# Editing a nanobody against a STAS domain-containing protein

Our target was a STAS domain-containing protein from Methanoregulaceae.

Target sequence: MEKNPQIIRLSGRIDATTAPGMEKELFSGIEEGTRAMIIDLEAVDYMSSAGLRVLLSALKKMKSVGGEVRLSSLQPHVREVFEMTGFSRLFTICADIDDAQTSF

Starting nanobody, numbered sequentially along the chain: EVQLAESGGGLVEPGGSLRLSCAASGRGFVILAMGWGRQAPGKQRELVATIDFAGYIEYVDSVKGRFTISRDNAKNTVYLQMNSLKPEDTAVYYCNAEWLNAGFDLFNSWGQGTQVTVSS

Predicted starting complex, target first:
């Protein structure tokens, strides 16, 4: 069993114009065989519904292949978005990358 | 399920204004985004303006600077202020909502529509 999850670091605003690039990056990792993924949101200061849709799709895809996804380092504003939408109950959210790796 | 109730359509002269309103109702659901689409006779429905829970707004180019979308999150209500109306804006305007149920299934719903007619 591999102990080294793929770490994908996102940054900036995740909106309708940037979400397609995020989607390609996440799904490329899954297609290449990633089954343990950490999505680092430390540098993400804005998350729209377009970003949430991509995260939901990636989570469902990973679950369908027996994989696991964790989120790390949510900024307070983004954390509020996840709590408001209920995504905080859907995703495993860790304080930072070290926490996310240890939990695997 | 989510129900959408539009109001505010009507007949107006070119250059005039209308304000559309749409309230989303239901229980146990989270609205991710709301907006407006329109369908002119003989054309396909097109999204015109959207606003999501984070305040991200999109417009089609043909209405930029003339239409303003806003949302009252406490009421799950979206508004479309339509200024400087042109005959080309004549269409049935439909409220749109993207929402999640308790199981995190994603849905996209449309209202029954309200007629906007711009003619001299």
């Amino acid at each position: 069993m591999e102990k080294n999850p793929q770490i994908i670091r996102l940054s900036g605003r995740i909106d309708a114009t940037t979400a397609p690039g995020m989607e390609k990056e996440l799904f490329s990792g899954i297609e290449e065989g990633t089954r343990a993924m950490i999505i680092d949101l430390e540098a993400v200061d804005y998350m729209s519904s377009a970003g949430l849709r991509v995260l939901l799709s990636a989570l469902k895809k990973m679950k369908s292949v027996g994989g696991e996804v964790r989120l790390s380092s949510l900024q307070p504003h983004v954390r509020e978005v996840f709590e408001m939408t209920g995504f905080s109950r859907l995703f495993t959210i860790c304080a930072d990358i070290d926490d996310a790796q240890t939990s695997f | 399920e989510v129900q959408l109730a539009e109001s505010g359509g009507g007949l107006v002269e070119p250059g005039g204004s209308l304000r559309l309103s749409c309230a989303a109702s239901g229980r146990g659901f989270v609205i991710l985004a709301m907006g407006w689409g329109r369908q002119a006779p003989g054309k396909q429905r097109e999204l015109v303006a959207t606003i999501d829970f984070a305040g991200y707004i999109e417009y089609v180019d043909s209405v930029k600077g003339r239409f303003t979308i806003s949302r009252d999150n406490a009421k799950n209500t979206v508004y479309l202020q339509m200024n400087s109306l042109k005959p080309e804006d004549t269409a049935v305007y439909y409220c749109n909502a993207e929402w999640l149920n308790a199981g995190f299934d994603l849905f996209n719903s449309w209202g029954q529509g309200t007629q906007v007619t711009v003619s001299s």

None of these binders was made or tested, and every structure and outcome here is a prediction.

## 1. I31V, A54M and W99Y

We began with I31V, A54M and W99Y; relative to the starting nanobody, predicted binding deteriorated. Binder positions 31 and 99 made no steady contact before or after. In CDR2, A54 had packed on the target's Y46 and hydrogen-bonded to it through its backbone. Methionine kept the packing and reached target V81, but lost that bond. The binder's D52 and F53 also lost some hold on target S49 and S48, although its D105 gained a salt bridge with target K60. Perhaps CDR2 had been nudged out of place, but we could not blame any one edit.

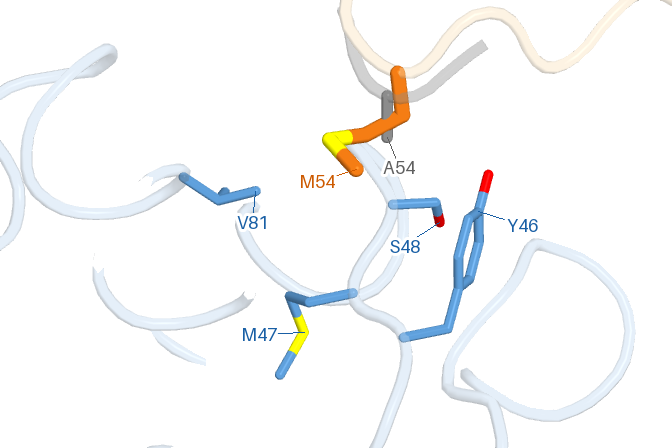
A54M beside target Y46, M47, S48 and V81, with the old side chain gray, the new one orange and target residues blue. The close-ups each come from a single predicted structure, whose polar contacts are dashed; the description keeps to bonds found in a majority of the models.

## 2. L100F

Introduced into the binder, L100F compromised the predicted affinity. L100, in CDR3, had rested against the target's F87, and with phenylalanine the complex could not be modelled confidently. Both side chains are hydrophobic, so the larger, stiffer ring may simply have fitted poorly.

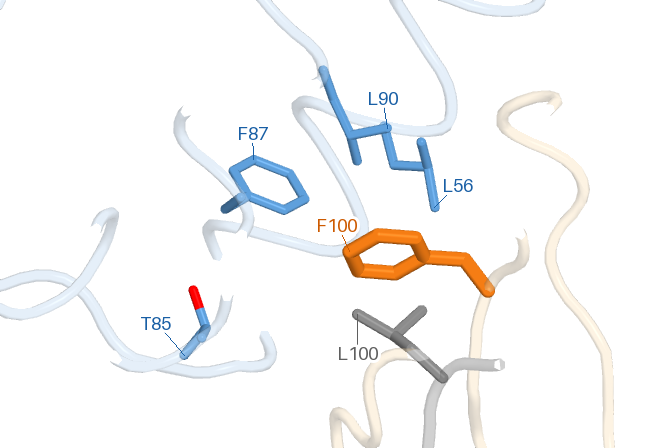
L100F with target L56, T85, F87 and L90.

## 3. L32N

The predicted interface for L32N was far worse than that of the best design so far, still our starting nanobody. This CDR1 leucine had only grazed the target's S49 and T85, yet asparagine left no reliable binding arrangement. Such light contacts hardly explain the loss; the leucine may have been supporting the binder's own loops.

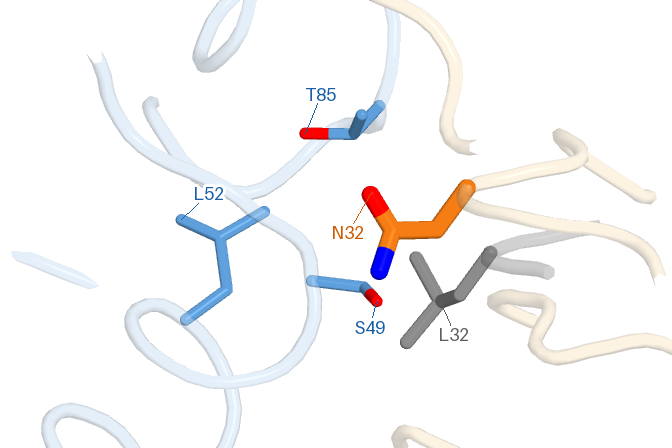
L32N with target S49, L52 and T85.

## 4. D52P

D52P on this target meant a large predicted impairment. The CDR2 aspartate had packed against the target's helical S49 and hydrogen-bonded to both its side chain and its backbone. With proline, the binder's placement became uncertain. Proline's side chain cannot make those bonds, and its ring restricts the backbone, so it probably removed an anchor and may have bent the loop too.

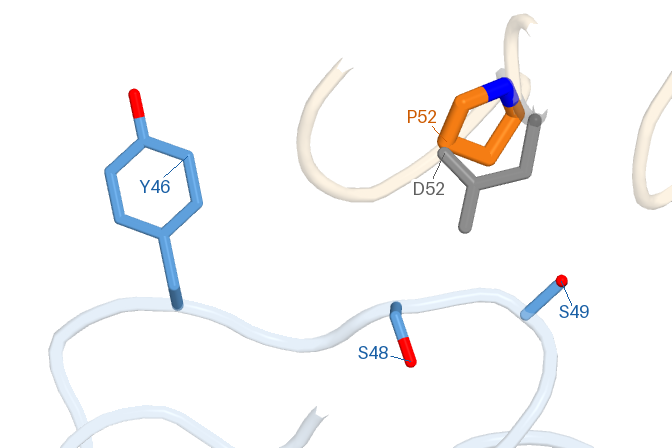
D52P with target Y46, S48 and S49.

## 5. F104L

Next came F104L, and relative to the best design so far, computed binding deteriorated. In CDR3, F104 had covered the target's G86, F87 and L90, a nonpolar patch where a loop meets a helix. Leucine gave no dependable model of the complex. Being greasy was apparently not enough here, and the broad face of the ring may have mattered.

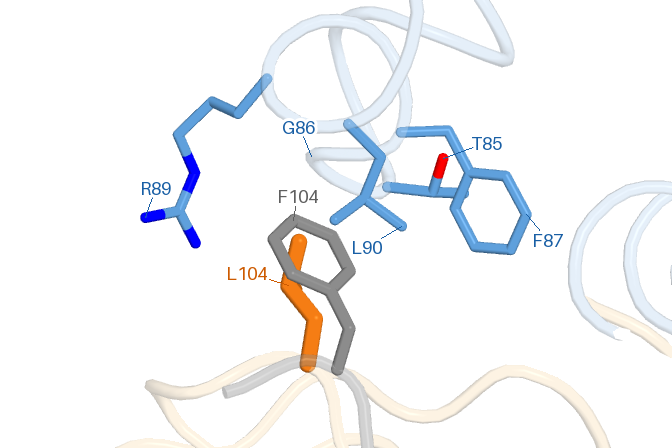
F104L with target T85, G86, F87, R89 and L90.

## 6. V30I

Placed in CDR1, V30I gave a weaker predicted affinity. The binder's valine had packed on target T85, and with isoleucine no trustworthy pose emerged. The difference is just one carbon, and the contacts did not reveal why it mattered.

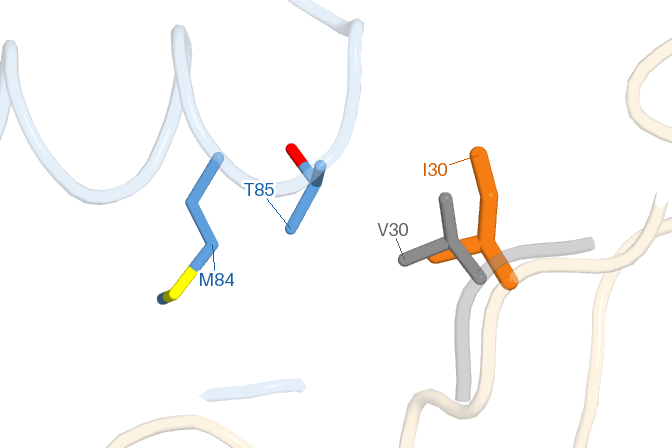
V30I with target M84 and T85.

## 7. A33V, G55P and Y56E

For A33V, G55P and Y56E together, the predicted interface was better than that of the best design so far, and we carried all three forward.

In CDR1, A33 had brushed the target's S49, and valine brushed its R53 as well. In CDR2, G55 had scarcely met target Y46, whereas P55 made a backbone hydrogen bond to it, and the binder's A54 now also packed on target S48. Replacing flexible glycine with proline may have held the loop in a useful shape. E56 kept the tyrosine's packing on target D15 and A16, added packing on S48, and hydrogen-bonded to S48 and the A16 backbone. It also put a negative charge near that of D15. This step alone could not divide the credit.

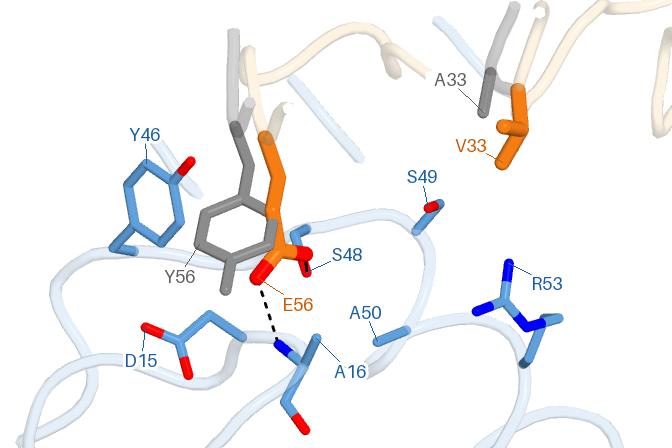
Y56E and A33V with target D15, A16, Y46, S48, S49 and R53.

## 8. E56Y

The reversal E56Y was a predicted wash, so glutamate stayed. Tyrosine still packed on the target's D15, A16 and S48, giving up both hydrogen bonds but also the repulsion with D15. Those effects may have cancelled. This suggests that the previous gain owed more to A33V, G55P or both.

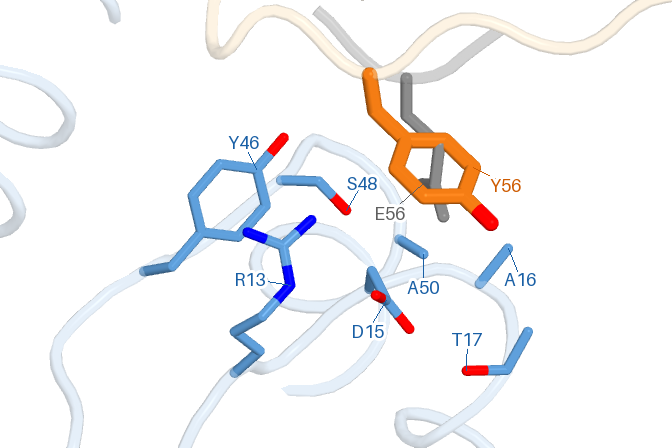
E56Y with target D15, A16, Y46 and S48.

## 9. A54D, E56L and F104Q

With A54D, E56L and F104Q, predicted binding fell far below that of the best design so far, and the binder could not be placed with confidence. Aspartate introduced a charge where alanine had packed on target Y46 and S48. Leucine could not supply the glutamate's side-chain hydrogen bonds, and glutamine offered a polar amide to the target's G86, F87 and L90 patch. Any of these could have contributed.

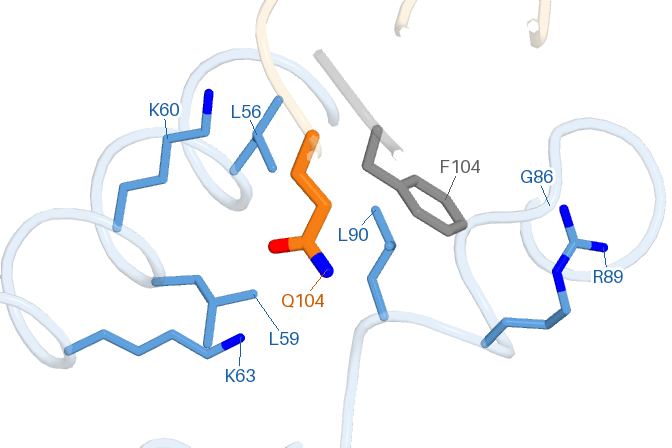
F104Q with target L56, K60, G86, R89 and L90.

## 10. V33I, L100V and D105N

Introduced together, V33I, L100V and D105N roughly conserved the predicted affinity, and we did not keep them. I33 packed on target S49, which valine had only skimmed. V100 leaned on target L56 in place of F87, and N105 turned a faint CDR3 contact with target K60 into a hydrogen bond.

The whole pose shifted, though. The binder's V30 moved from target T85 to G86 and F87, and its F29 gained a backbone hydrogen bond to target R89. Binder F53 left target M84, and binder P55 lost its bond to target Y46. We seem to have traded one set of contacts for another.

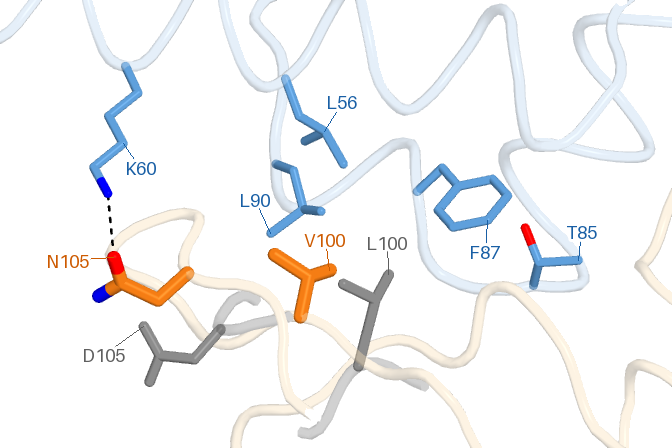
L100V and D105N with target L56, K60, T85, F87 and L90.

## 11. D52N, P55I and E56N

The interface computed for D52N, P55I and E56N was much poorer than that of the best design so far, with no convincing pose. These CDR2 positions had all made hydrogen bonds: D52 to target S49, P55 to target Y46, and E56 to target A16 and S48. Asparagine can hydrogen-bond too, but it lacks the acids' charge and glutamate's reach, while isoleucine lacks proline's backbone constraint. The network may not have survived all that at once.

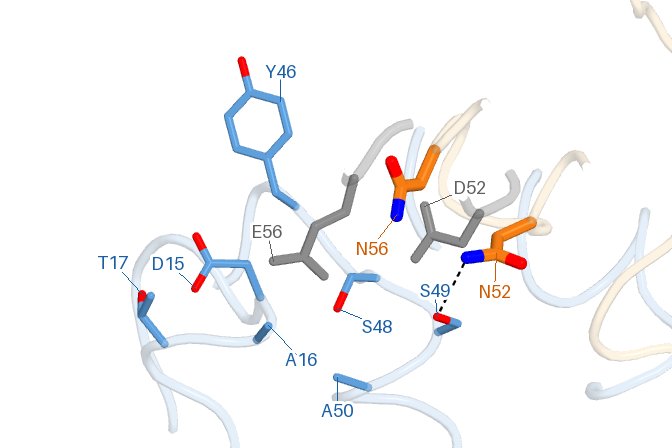
E56N and D52N with target D15, A16, Y46, S48 and S49.

## 12. A54P, P55V and L100I

A54P, P55V and L100I brought a severe predicted impairment, and the modelled complex was unreliable. The first two moved the proline one place earlier in CDR2, plausibly reshaping the turn that had met target Y46 and S48. The third changed the branching of the side chain that had rested on target F87. We could not separate their effects.

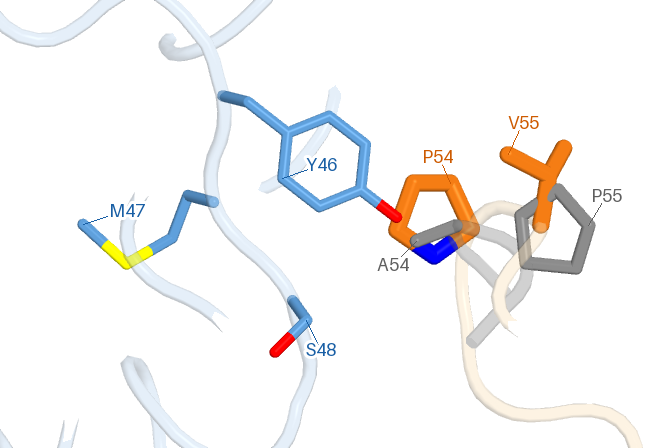
A54P and P55V with target Y46, M47 and S48.

## 13. A54G

Then came A54G; compared with the best design so far, predicted binding deteriorated. Alanine had packed on the target's Y46 and S48, while glycine made only glancing contact with Y46. Its binder neighbours suffered too: P55 lost its bond to Y46, and E56 its packing on S48. That one methyl group probably both filled space and steadied the turn.

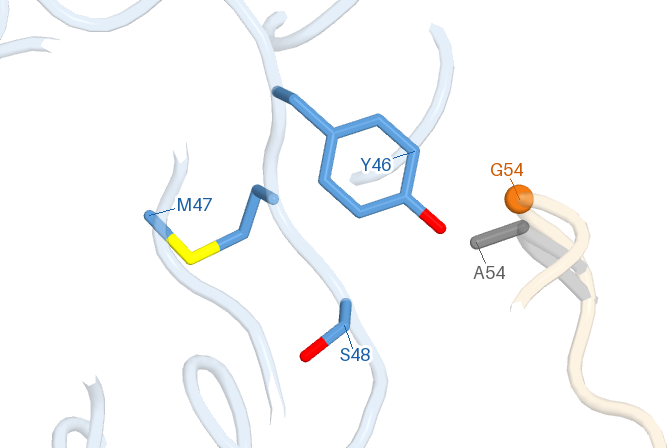
A54G with target Y46, M47 and S48.

## 14. V33D, E98Y and F104M

In combination, V33D, E98Y and F104M sharply compromised the predicted affinity. D33 replaced light contacts with a hydrogen bond to target S49 and a salt bridge with target R53. But E98, in CDR3, had already packed and formed a salt bridge with that arginine, and tyrosine hardly reached it. M104 kept target F87 and L90 and added a backbone hydrogen bond to K60, but no longer packed on G86. The binder's A54 also lost its packing on target S48. Whichever edit did the harm, the new polar contacts did not make up for it.

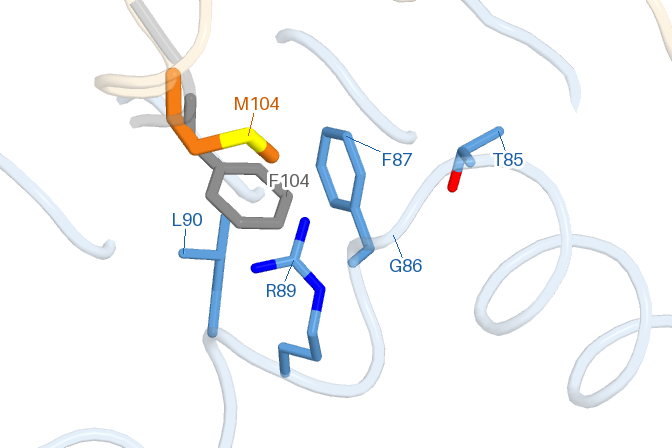
F104M with target T85, G86, F87, R89 and L90.

## 15. V33R, A54M and E56Y

The predicted interface for V33R, A54M and E56Y about equalled that of the best design so far, which stayed in place. R33 brought a positive charge close to the target's R53. M54 extended alanine's packing to target M47, and Y56 gave up glutamate's hydrogen bonds and like-charge contact while adding packing on target Y46. The binder's P55 lost its bond to Y46. Extra packing may have offset the costs, and methionine at 54 was evidently tolerable in this company.

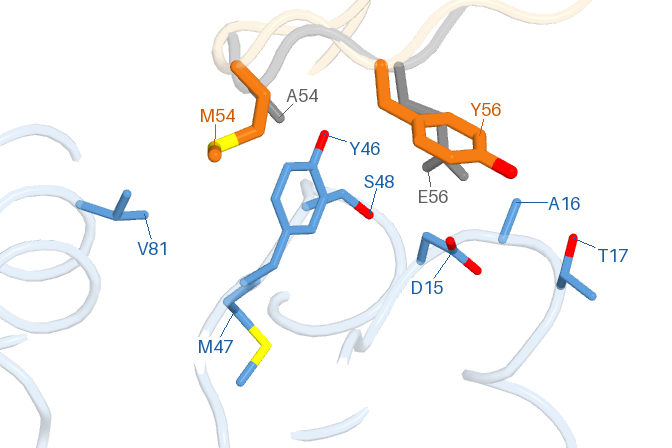
E56Y and A54M with target D15, A16, Y46, M47, S48 and V81.

## 16. V30I, F53L and F104Y

V30I, F53L and F104Y amounted to a predicted impairment. I30 packed on target T85, as valine had. In CDR2, F53 had spanned the target's S48, S49, L52, V81, M84 and T85, and leucine retained only T85. Y104 kept target F87 and L90, reached L56, and hydrogen-bonded to the G86 backbone and, through its own backbone, to K60. The binder's L100 also picked up target L56. It is tempting to blame the lost phenylalanine contacts, but this step did not isolate them, and V30I had already been unfavorable alone.

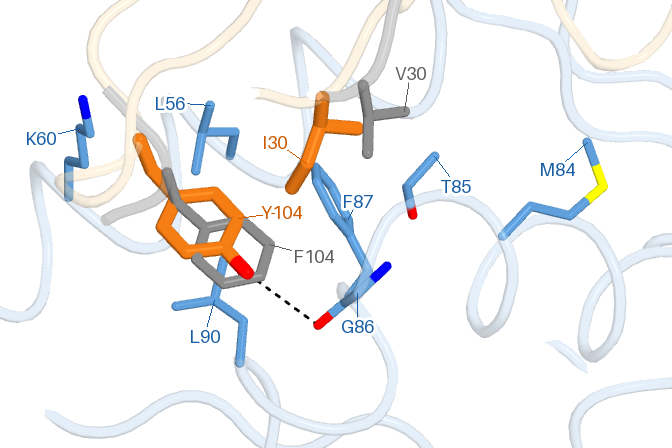
F104Y and V30I with target L56, K60, T85, G86, F87 and L90.

## 17. F53V

With F53V, predicted binding improved greatly over the best design so far, and we kept the edit. Valine gave up the ring's packing on target S48, S49, L52, V81 and M84, holding only T85. So the lost contacts cannot explain the gain. The ring may have been crowded between the target's helices, or valine's branching next to the backbone may have suited the CDR2 turn. Leucine had shed the same contacts, but its two accompanying edits prevented a clean comparison.

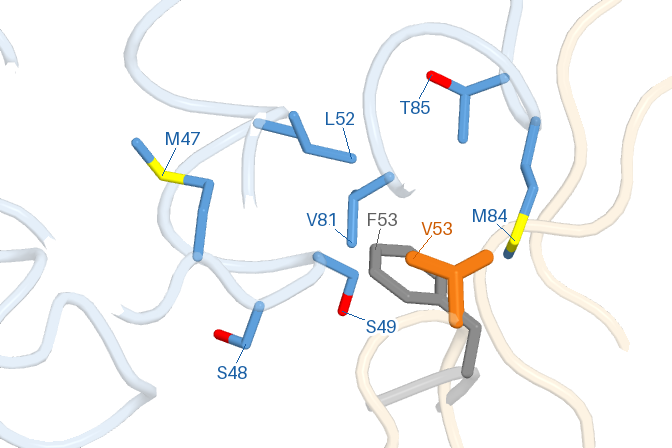
F53V with target S48, S49, L52, V81, M84 and T85.

## What this target wants

The best design overall carried A33V, F53V, G55P and Y56E. Its interface was confidently modelled, and its predicted binding was far better than at the start.

Final sequence: EVQLAESGGGLVEPGGSLRLSCAASGRGFVILVMGWGRQAPGKQRELVATIDVAPEIEYVDSVKGRFTISRDNAKNTVYLQMNSLKPEDTAVYYCNAEWLNAGFDLFNSWGQGTQVTVSS

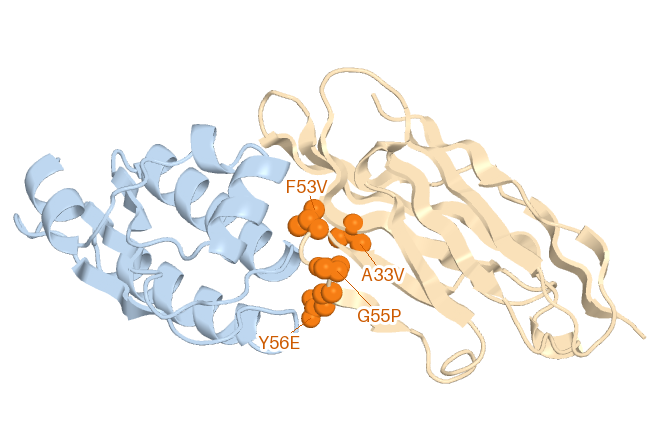
The whole final complex, with the target pale blue, the binder pale orange and the side chains that differ from the start as orange spheres.

The predictions favor a compact, well-shaped CDR2 against the target's Y46, S48 and S49. That means aspartate at binder position 52 for hydrogen bonds to S49, valine at 53 against T85, and alanine at 54 followed by proline at 55 against Y46. Position 56 accepted either glutamate or tyrosine. In CDR1, they favor the hydrophobic V30 and L32 against target T85, while position 33 appeared more forgiving.

In CDR3, they favor phenylalanine at 104 over the target's G86, F87 and L90, with a moderately sized aliphatic residue at 100 beside it. Charged partners completed the final model: binder E98 paired with target R53, on which binder L106 also packed, and binder D105 paired with target K60. None of those three binder residues was edited alone.

The single edits argue against more bulk at 30 or 100, asparagine at 32, proline at 52, phenylalanine at 53, glycine at 54 and leucine at 104. Above all, the predictions favor fit over sheer contact, since the largest gain came from a side chain that touched less of the target.